Minibinder designs against a putative pre-16S rRNA nuclease

The target is a putative pre-16S rRNA nuclease from Chloroflexota.

Target sequence: MSSEPGRVMALDVGERRIGVALSDPTRMLASPLTTIRAVPRSTALKRILTLIRDYQVTALVVGLPLTMNGDIGPQATLVQQFVDELRPLIDIPIFFVDERLTTVAAERMMIDLKIKPEQRRARIDEVAASIILQDFLDSQR

Starting binder: SLFDKLTPEDKKAVEGFKAELDKILEENKDNPDAEEILKKMAAAHLMEMVSPSFALDDEDPEVAERRYALQREVAEQYFYEALAIVRRRAQ

Structure prediction before any mutation:
Amino acid sequence: MSSEPGRVMALDVGERRIGVALSDPTRMLASPLTTIRAVPRSTALKRILTLIRDYQVTALVVGLPLTMNGDIGPQATLVQQFVDELRPLIDIPIFFVDERLTTVAAERMMIDLKIKPEQRRARIDEVAASIILQDFLDSQR
Amino acid sequence: SLFDKLTPEDKKAVEGFKAELDKILEENKDNPDAEEILKKMAAAHLMEMVSPSFALDDEDPEVAERRYALQREVAEQYFYEALAIVRRRAQ
């Protein structure tokens, strides 16, 4: 336990909601944690700081929603601006990950698990964050 | 123990998770890919276990989050135990 790299947190940052996922301390398994309101920005930042502290998070992964051409568009710019405000508040590394098509994958996964439509809509952001995080963890192997 | 602090419904959830890990261990005793299979199946079952389908309707969000945190810790302990078995077999 004491030699563990520590939990990784993933963020799926949207205009109105932020999906949050968390890994186990050995960085092998990702799971959904919560969805938070993206506005007001100051409240969202405080909530993320509290989660980082409470779960002793040691690295942050943020989905970067590139356009299908691989360019930085308005959605990716919004995410980068959010991270620019977050970065001076934390002392852990931040990694960007390409998140094209993760919402489709999240929806499909919840359908395969037979999650009801109302619950799928409520949890889609944190499940997408979990897919982003699991892909990241697998890439570090 | 952390298990004893779970609600009856959450105990069933983590026991189901453990049973799936035990099944994987039994089915893959001689499989050189057993660790990868264990990780993939554990991730899928963990996501299913902490999904909203286990949330109580009128439950306070902070209480729900604490319940899920406890379930996550218990499941992680079971996963580490299963992983240790797989790694010992590979040596």
């Amino acid at each position: 336990m004491s030699s563990e790299p520590g939990r990784v947190m993933a963020l799926d940052v949207g205009e109105r909601r932020i999906g949050v996922a968390l890994s186990d301390p050995t960085r092998m398994l990702a799971s959904p944690l919560t969805t938070i309101r993206a506005v007001p920005r100051s409240t969202a930042l405080k909530r993320i700081l509290t989660l980082i502290r409470d779960y002793q998070v040691t690295a942050l992964v943020v989905g970067l929603p590139l356009t299908m051409n691989g360019d930085i568009g308005p959605q990716a710019t919004l995410v980068q601006q959010f991270v620019d405000e977050l970065r001076p508040l934390i002392d852990i590394p931040i990694f960007f990950v390409d998140e094209r098509l993760t919402t489709v994958a999240a929806e499909r996964m919840m359908i395969d698990l037979k999650i009801k439509p109302e619950q799928r809509r409520a949890r889609i952001d944190e499940v997408a964050a979990s897919i982003i995080l699991q892909d990241f963890l697998d890439s570090q192997r | 123990s952390l298990f004893d602090k779970l609600t009856p419904e959450d105990k069933k959830a983590v026991e189901g998770f453990k049973a799936e890990l035990d099944k994987i261990l039994e089915e893959n005793k001689d499989n050189p890919d057993a660790e990868e299979i264990l990780k993939k199946m554990a991730a899928a079952h963990l996501m299913e276990m902490v999904s909203p389908s286990f949330a109580l309707d009128d439950e306070d969000p902070e209480v729900a989050e604490r319940r899920y945190a406890l379930q996550r810790e218990v499941a992680e302990q079971y996963f580490y135990e299963a992983l240790a078995i797989v790694r010992r077999r590979a040596q």

All structures and binding outcomes here are computed predictions, not measurements.

Design 1 makes the swaps V50M and L83A in the starting binder, the first parent. Val50, on helix 2, touches target Pro32, and Leu83, on helix 3, touches target Met28. The design ranks worse. Both contacts survive and Met50 also reaches target Glu126, but binder Tyr80 loses its hydrogen bond to target Asp24. That loss, or thinner cover over Met28, may be the cost.

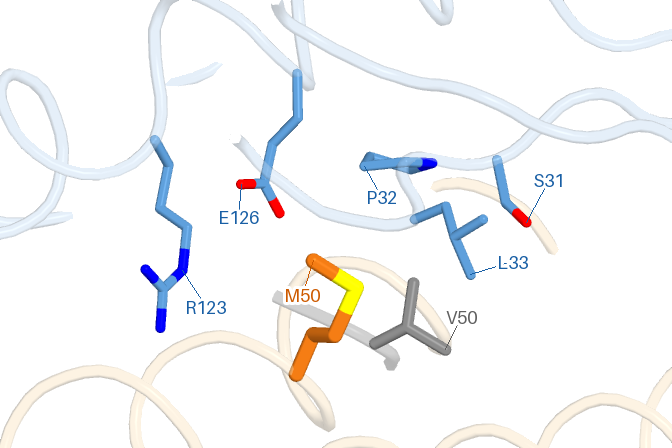
V50M near target Pro32 and Glu126, with the old side chain gray, the new one orange and target residues blue. Each close-up shows one of several predicted models, with close polar atoms joined by dashes; only those that persist from model to model count as bonds in the text.

Design 2 tries L46K and E76R. Leu46 lies against target Leu29 and Ser31, while Glu76 forms a salt bridge with target Arg7. Predicted affinity falls sharply. The model cannot place the binder reliably; burying a lysine and facing Arg7 with another positive charge are both plausible causes.

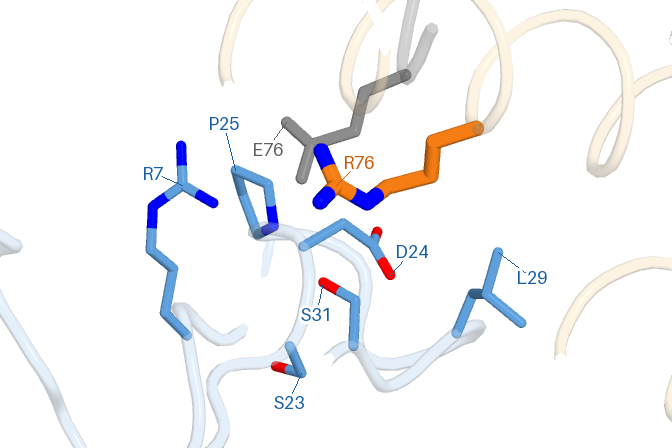
E76R with target Arg7, Asp24 and Ser31.

Design 3 pairs E65K with L83I. Glu65 is salt-bridged to target Arg47, and Leu83 rests on target Met28. By the model, binding is less likely. Ile83 keeps that contact and Lys65 pairs with target Asp54 instead, perhaps a poorer substitute for the original bridge.

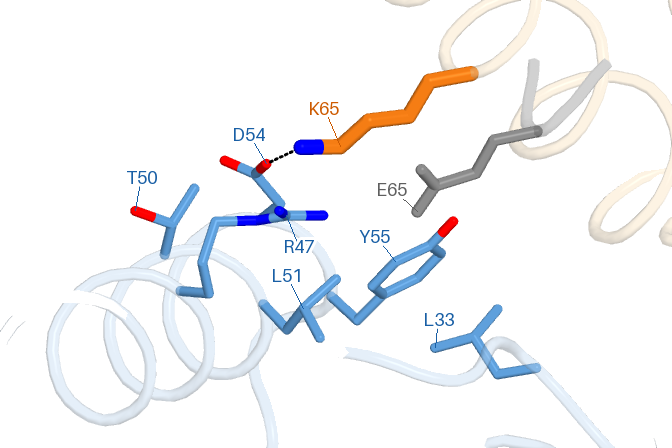
E65K among target Arg47, Asp54 and Tyr55.

Design 4, with E65I and E76W, replaces the glutamates paired with target Arg47 and Arg7. It ranks worse than the parent. Ile65 meets target Thr34 and Tyr55, and Trp76 hydrogen-bonds to the backbone of target Leu29. Binder Glu62 and Glu73 take over the salt bridges, apparently without fully compensating.

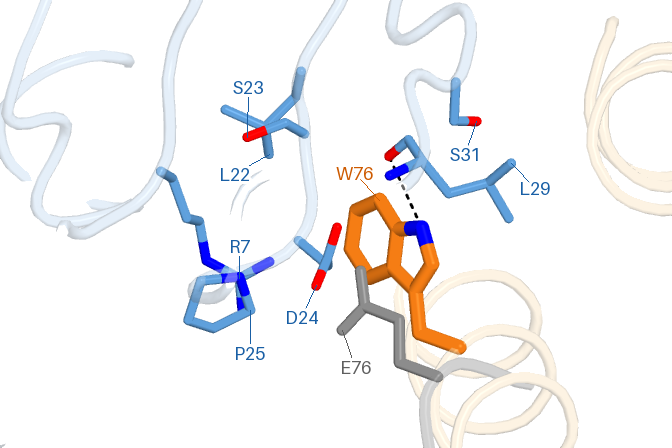
E76W beside target Arg7, Asp24 and Leu29.

Design 5 combines M47R, R72S and E76R. Met47 touches target Pro32, Met109 and Leu113, Arg72 hydrogen-bonds to target Ser31 and the Pro32 backbone, and Glu76 pairs with target Arg7. The result ranks far worse. Binder Arg47 retains only Met109, Ser72 loses the hydrogen bonds, and Arg76 sits near Arg7. Lost anchoring and charge repulsion probably contribute.

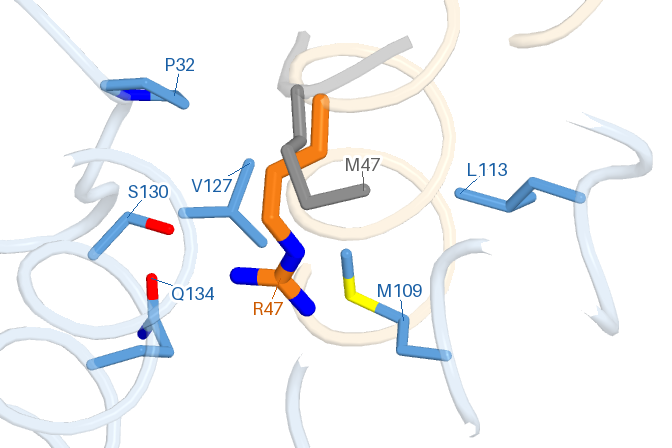
M47R with target Pro32, Met109 and Leu113.

Design 6 carries K39R and M47R. Lys39 touches target Met28 near Arg141, and Met47 spans target Pro32, Met109 and Leu113. Predicted affinity rises, and this becomes the parent. Arg39 gains a salt bridge to target Asp138, though it remains near Arg141. Binder Arg47 keeps Pro32 and Met109, and Glu65 adds a hydrogen bond to target Tyr55. Arginine's longer reach to Asp138 is a plausible benefit, but neither swap is tested alone.

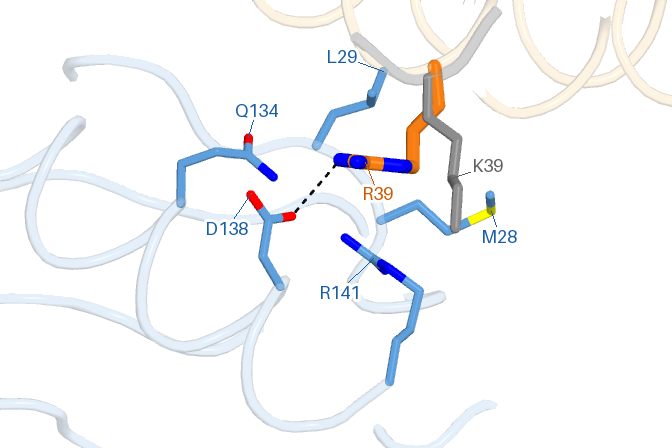
K39R beside target Met28, Asp138 and Arg141.

Design 7 makes R39Y, L56M and L83F. Arg39 pairs with target Asp138, Leu56 grazes target Gln119, and Leu83 touches target Met28. The model finds binding much less likely. Both rings contact Met28 and Met56 has no lasting partner. The Asp138 bridge disappears, as does binder Glu65's bond to target Tyr55, which may explain the drop.

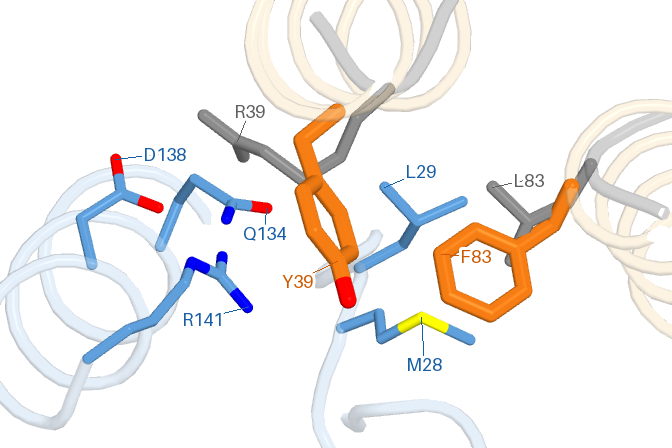
R39Y and L83F around target Met28, Asp138 and Arg141.

Design 8 tries A43V and F79N. Ala43 sits against target Gln134, and Phe79 covers target Met28 and Leu29. It ranks far worse, and its placement is uncertain. Branched valine may crowd a tight spot, while asparagine likely gives up hydrophobic cover.

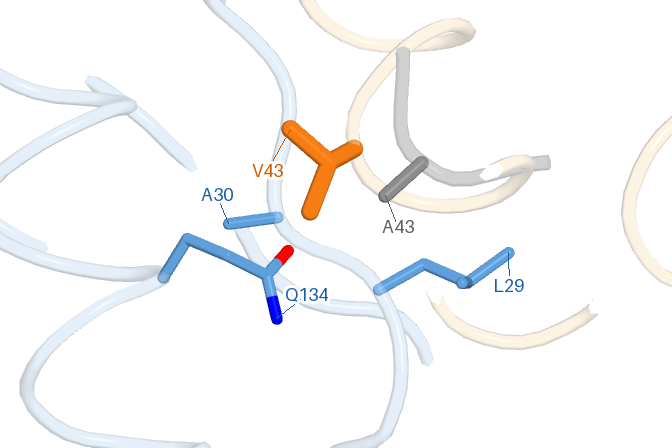
A43V laid onto the parent's pose, near target Leu29 and Gln134.

Design 9 brings A43L, S53Q and E65L. Ala43 touches target Gln134, Ser53 brushes target Arg123 and Glu126, and Glu65 bonds with target Arg47 and Tyr55. Predicted affinity falls steeply. Leu43 still meets Gln134, Gln53 has no stable contact, and Leu65 trades its polar bonds for target Leu33. That trade may hurt, and added bulk at 43 may disturb neighbouring helix 2 contacts.

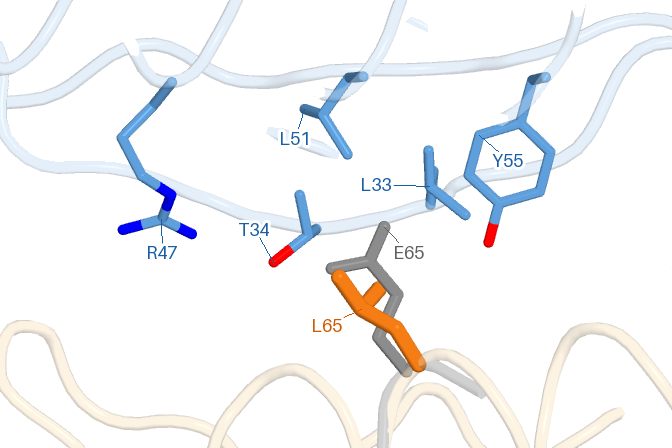
E65L among target Leu33, Arg47 and Tyr55.

Design 10 has L46E, R47I and V50A. Leu46 touches target Leu29 and Ser31, binder Arg47 touches target Pro32 and Met109, and Val50 skims Ser31 and Pro32. The ranking is far worse. Ile47 gains hydrophobic partners in target Leu113 and Val127, but Glu46 leaves Leu29, and the binder loses Glu65's salt bridge and Arg72's hydrogen bonds. A charge at 46 probably suits this patch poorly.

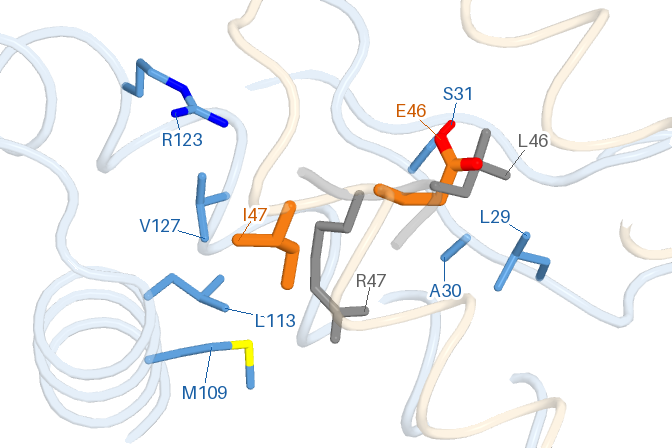
R47I and L46E with target Leu29, Ser31, Met109 and Val127.

Design 11 makes K12R on helix 1, with I37V and P52V on helix 2. None of the old residues contacts the target consistently in the parent. The design ranks better and becomes the new parent. Only Val52 finds a partner, target Leu113. That hydrophobic contact, or removing a proline from a helix, may help, though the other swaps could act through the fold.

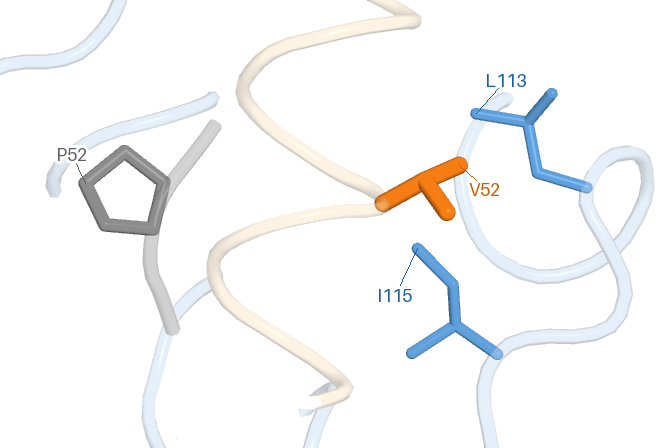
P52V near target Leu113 and Ile115, with the old binder laid onto the new pose.

Design 12 pairs R47H with E76Q. Binder Arg47 now rests on target Met109 and Ile131, and Glu76 touches target Asp24 without bridging to Arg7. Binding is far less likely by the model. His47 hydrogen-bonds to target Ser130 and the Ala30 backbone but leaves Ile131, while Gln76 stays on Asp24. These contacts do not readily explain so large a drop.

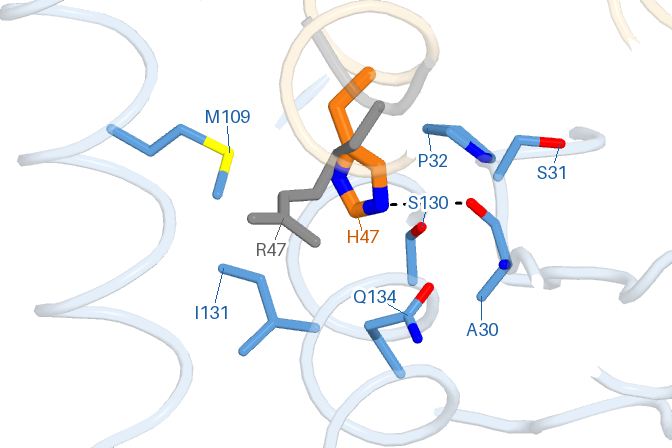
R47H among target Ala30, Met109, Ser130 and Ile131.

Design 13 carries L38I, M41L and E73D, all at positions without lasting target contact. Predicted affinity falls a long way. The new residues find no partners either, but the binder shifts on the target, possibly because its internal packing changes.

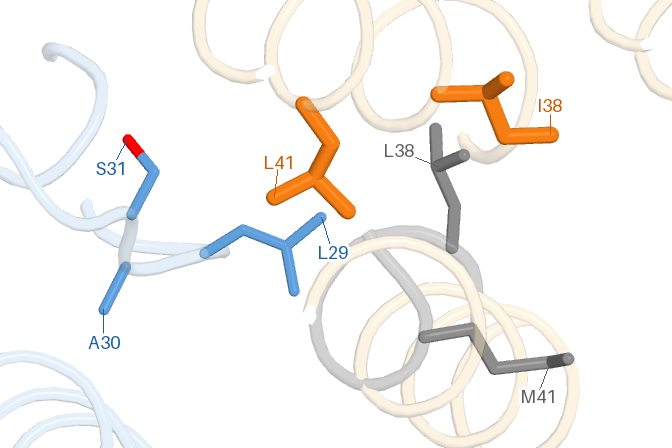
M41L and L38I with target Leu29, Ala30 and Ser31, the old binder laid onto the new pose.

Design 14 tries R39L and F54D. Arg39 bridges to target Asp138, and Phe54 lies against target Pro32, Arg123 and Glu126. This ranks far worse, with no dependable placement. Leucine cannot form the bridge, and aspartate probably sacrifices ring packing while bringing negative charge near Glu126.

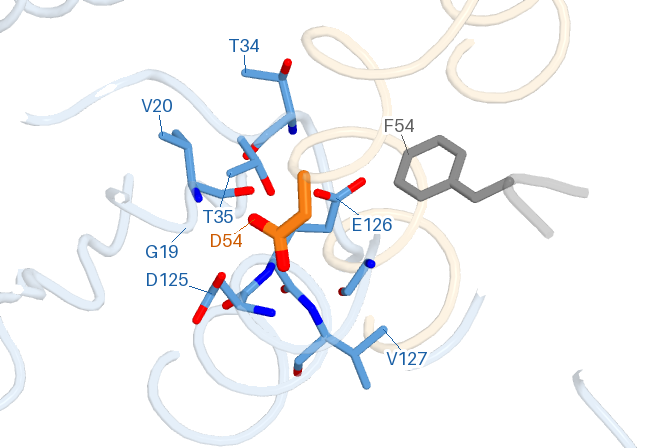
F54D laid onto the parent's pose, near target Arg123, Asp125 and Glu126.

Design 15 makes L46F and F54W. Leu46 touches target Leu29 and Ser31, and Phe54 touches target Pro32, Arg123 and Glu126. The model rates it much less likely to bind. All these contacts persist, and Trp54 adds target Ile115 and Val127. The contacts offer no explanation, though the larger rings may strain the fit.

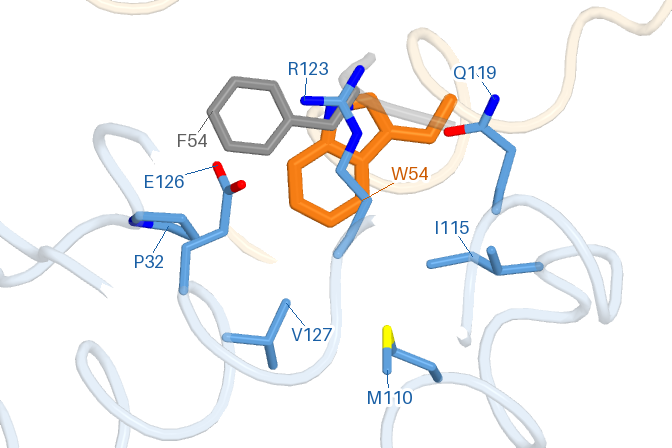
F54W among target Pro32, Ile115, Arg123 and Val127.

Design 16 combines K5E, R47Y and E65K. Lys5, in a loop, has no regular target partner, binder Arg47 touches target Met109 and Ile131, and Glu65 bonds with target Arg47 and Tyr55. Predicted affinity drops sharply. Tyr47 spreads across target Pro32, Met109, Val127 and Ser130, while neither Glu5 nor Lys65 engages the target. Losing Glu65's bonds is a likely contributor.

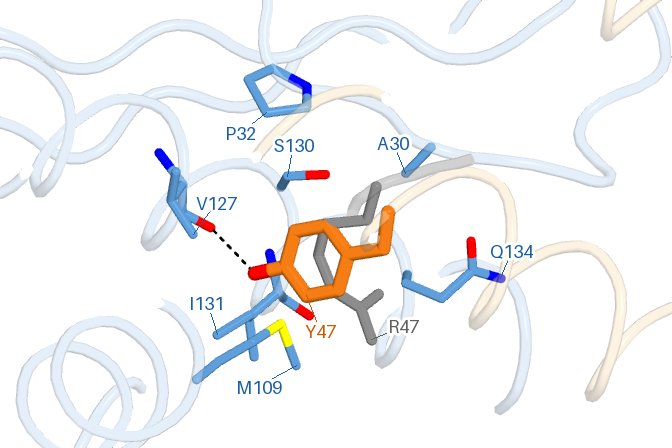
R47Y with target Pro32, Met109, Val127 and Ser130.

Design 11 is the best overall and ranks far better than the start, with a confidently predicted interface. It carries K12R, I37V, K39R, M47R and P52V.

Final binder: SLFDKLTPEDKRAVEGFKAELDKILEENKDNPDAEEVLRKMAAAHLREMVSVSFALDDEDPEVAERRYALQREVAEQYFYEALAIVRRRAQ

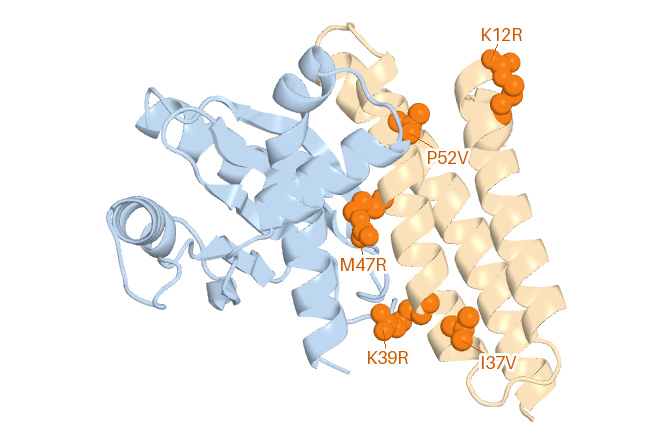
The final complex, with the target pale blue, the binder pale orange and side chains that differ from the start as orange spheres.

The predictions favor hydrophobic packing from helices 2 and 3: Leu46, Phe79 and Leu83 over the target's Met28 and Leu29 loop, Val50 and Phe54 at target Pro32, and Val52 at target Leu113. Polar anchors surround this, with Arg39 reaching target Asp138, Glu65 holding target Arg47 and Tyr55, Arg72 bonding to the target's Pro32 backbone, and Tyr80 bonding to target Asp24. The favored binder also keeps a small alanine at 43, a long, flexible arginine at 47 against target Met109, and glutamate at 76.

The predictions disfavor charge at 46 or 54, larger rings at those positions, and loss of the positive charge at 39 or the acids at 65 and 76. Even conservative swaps outside the contact surface can be costly, and extra contacts do not guarantee higher predicted affinity. Because every design changes several residues, these preferences for individual positions remain inferences.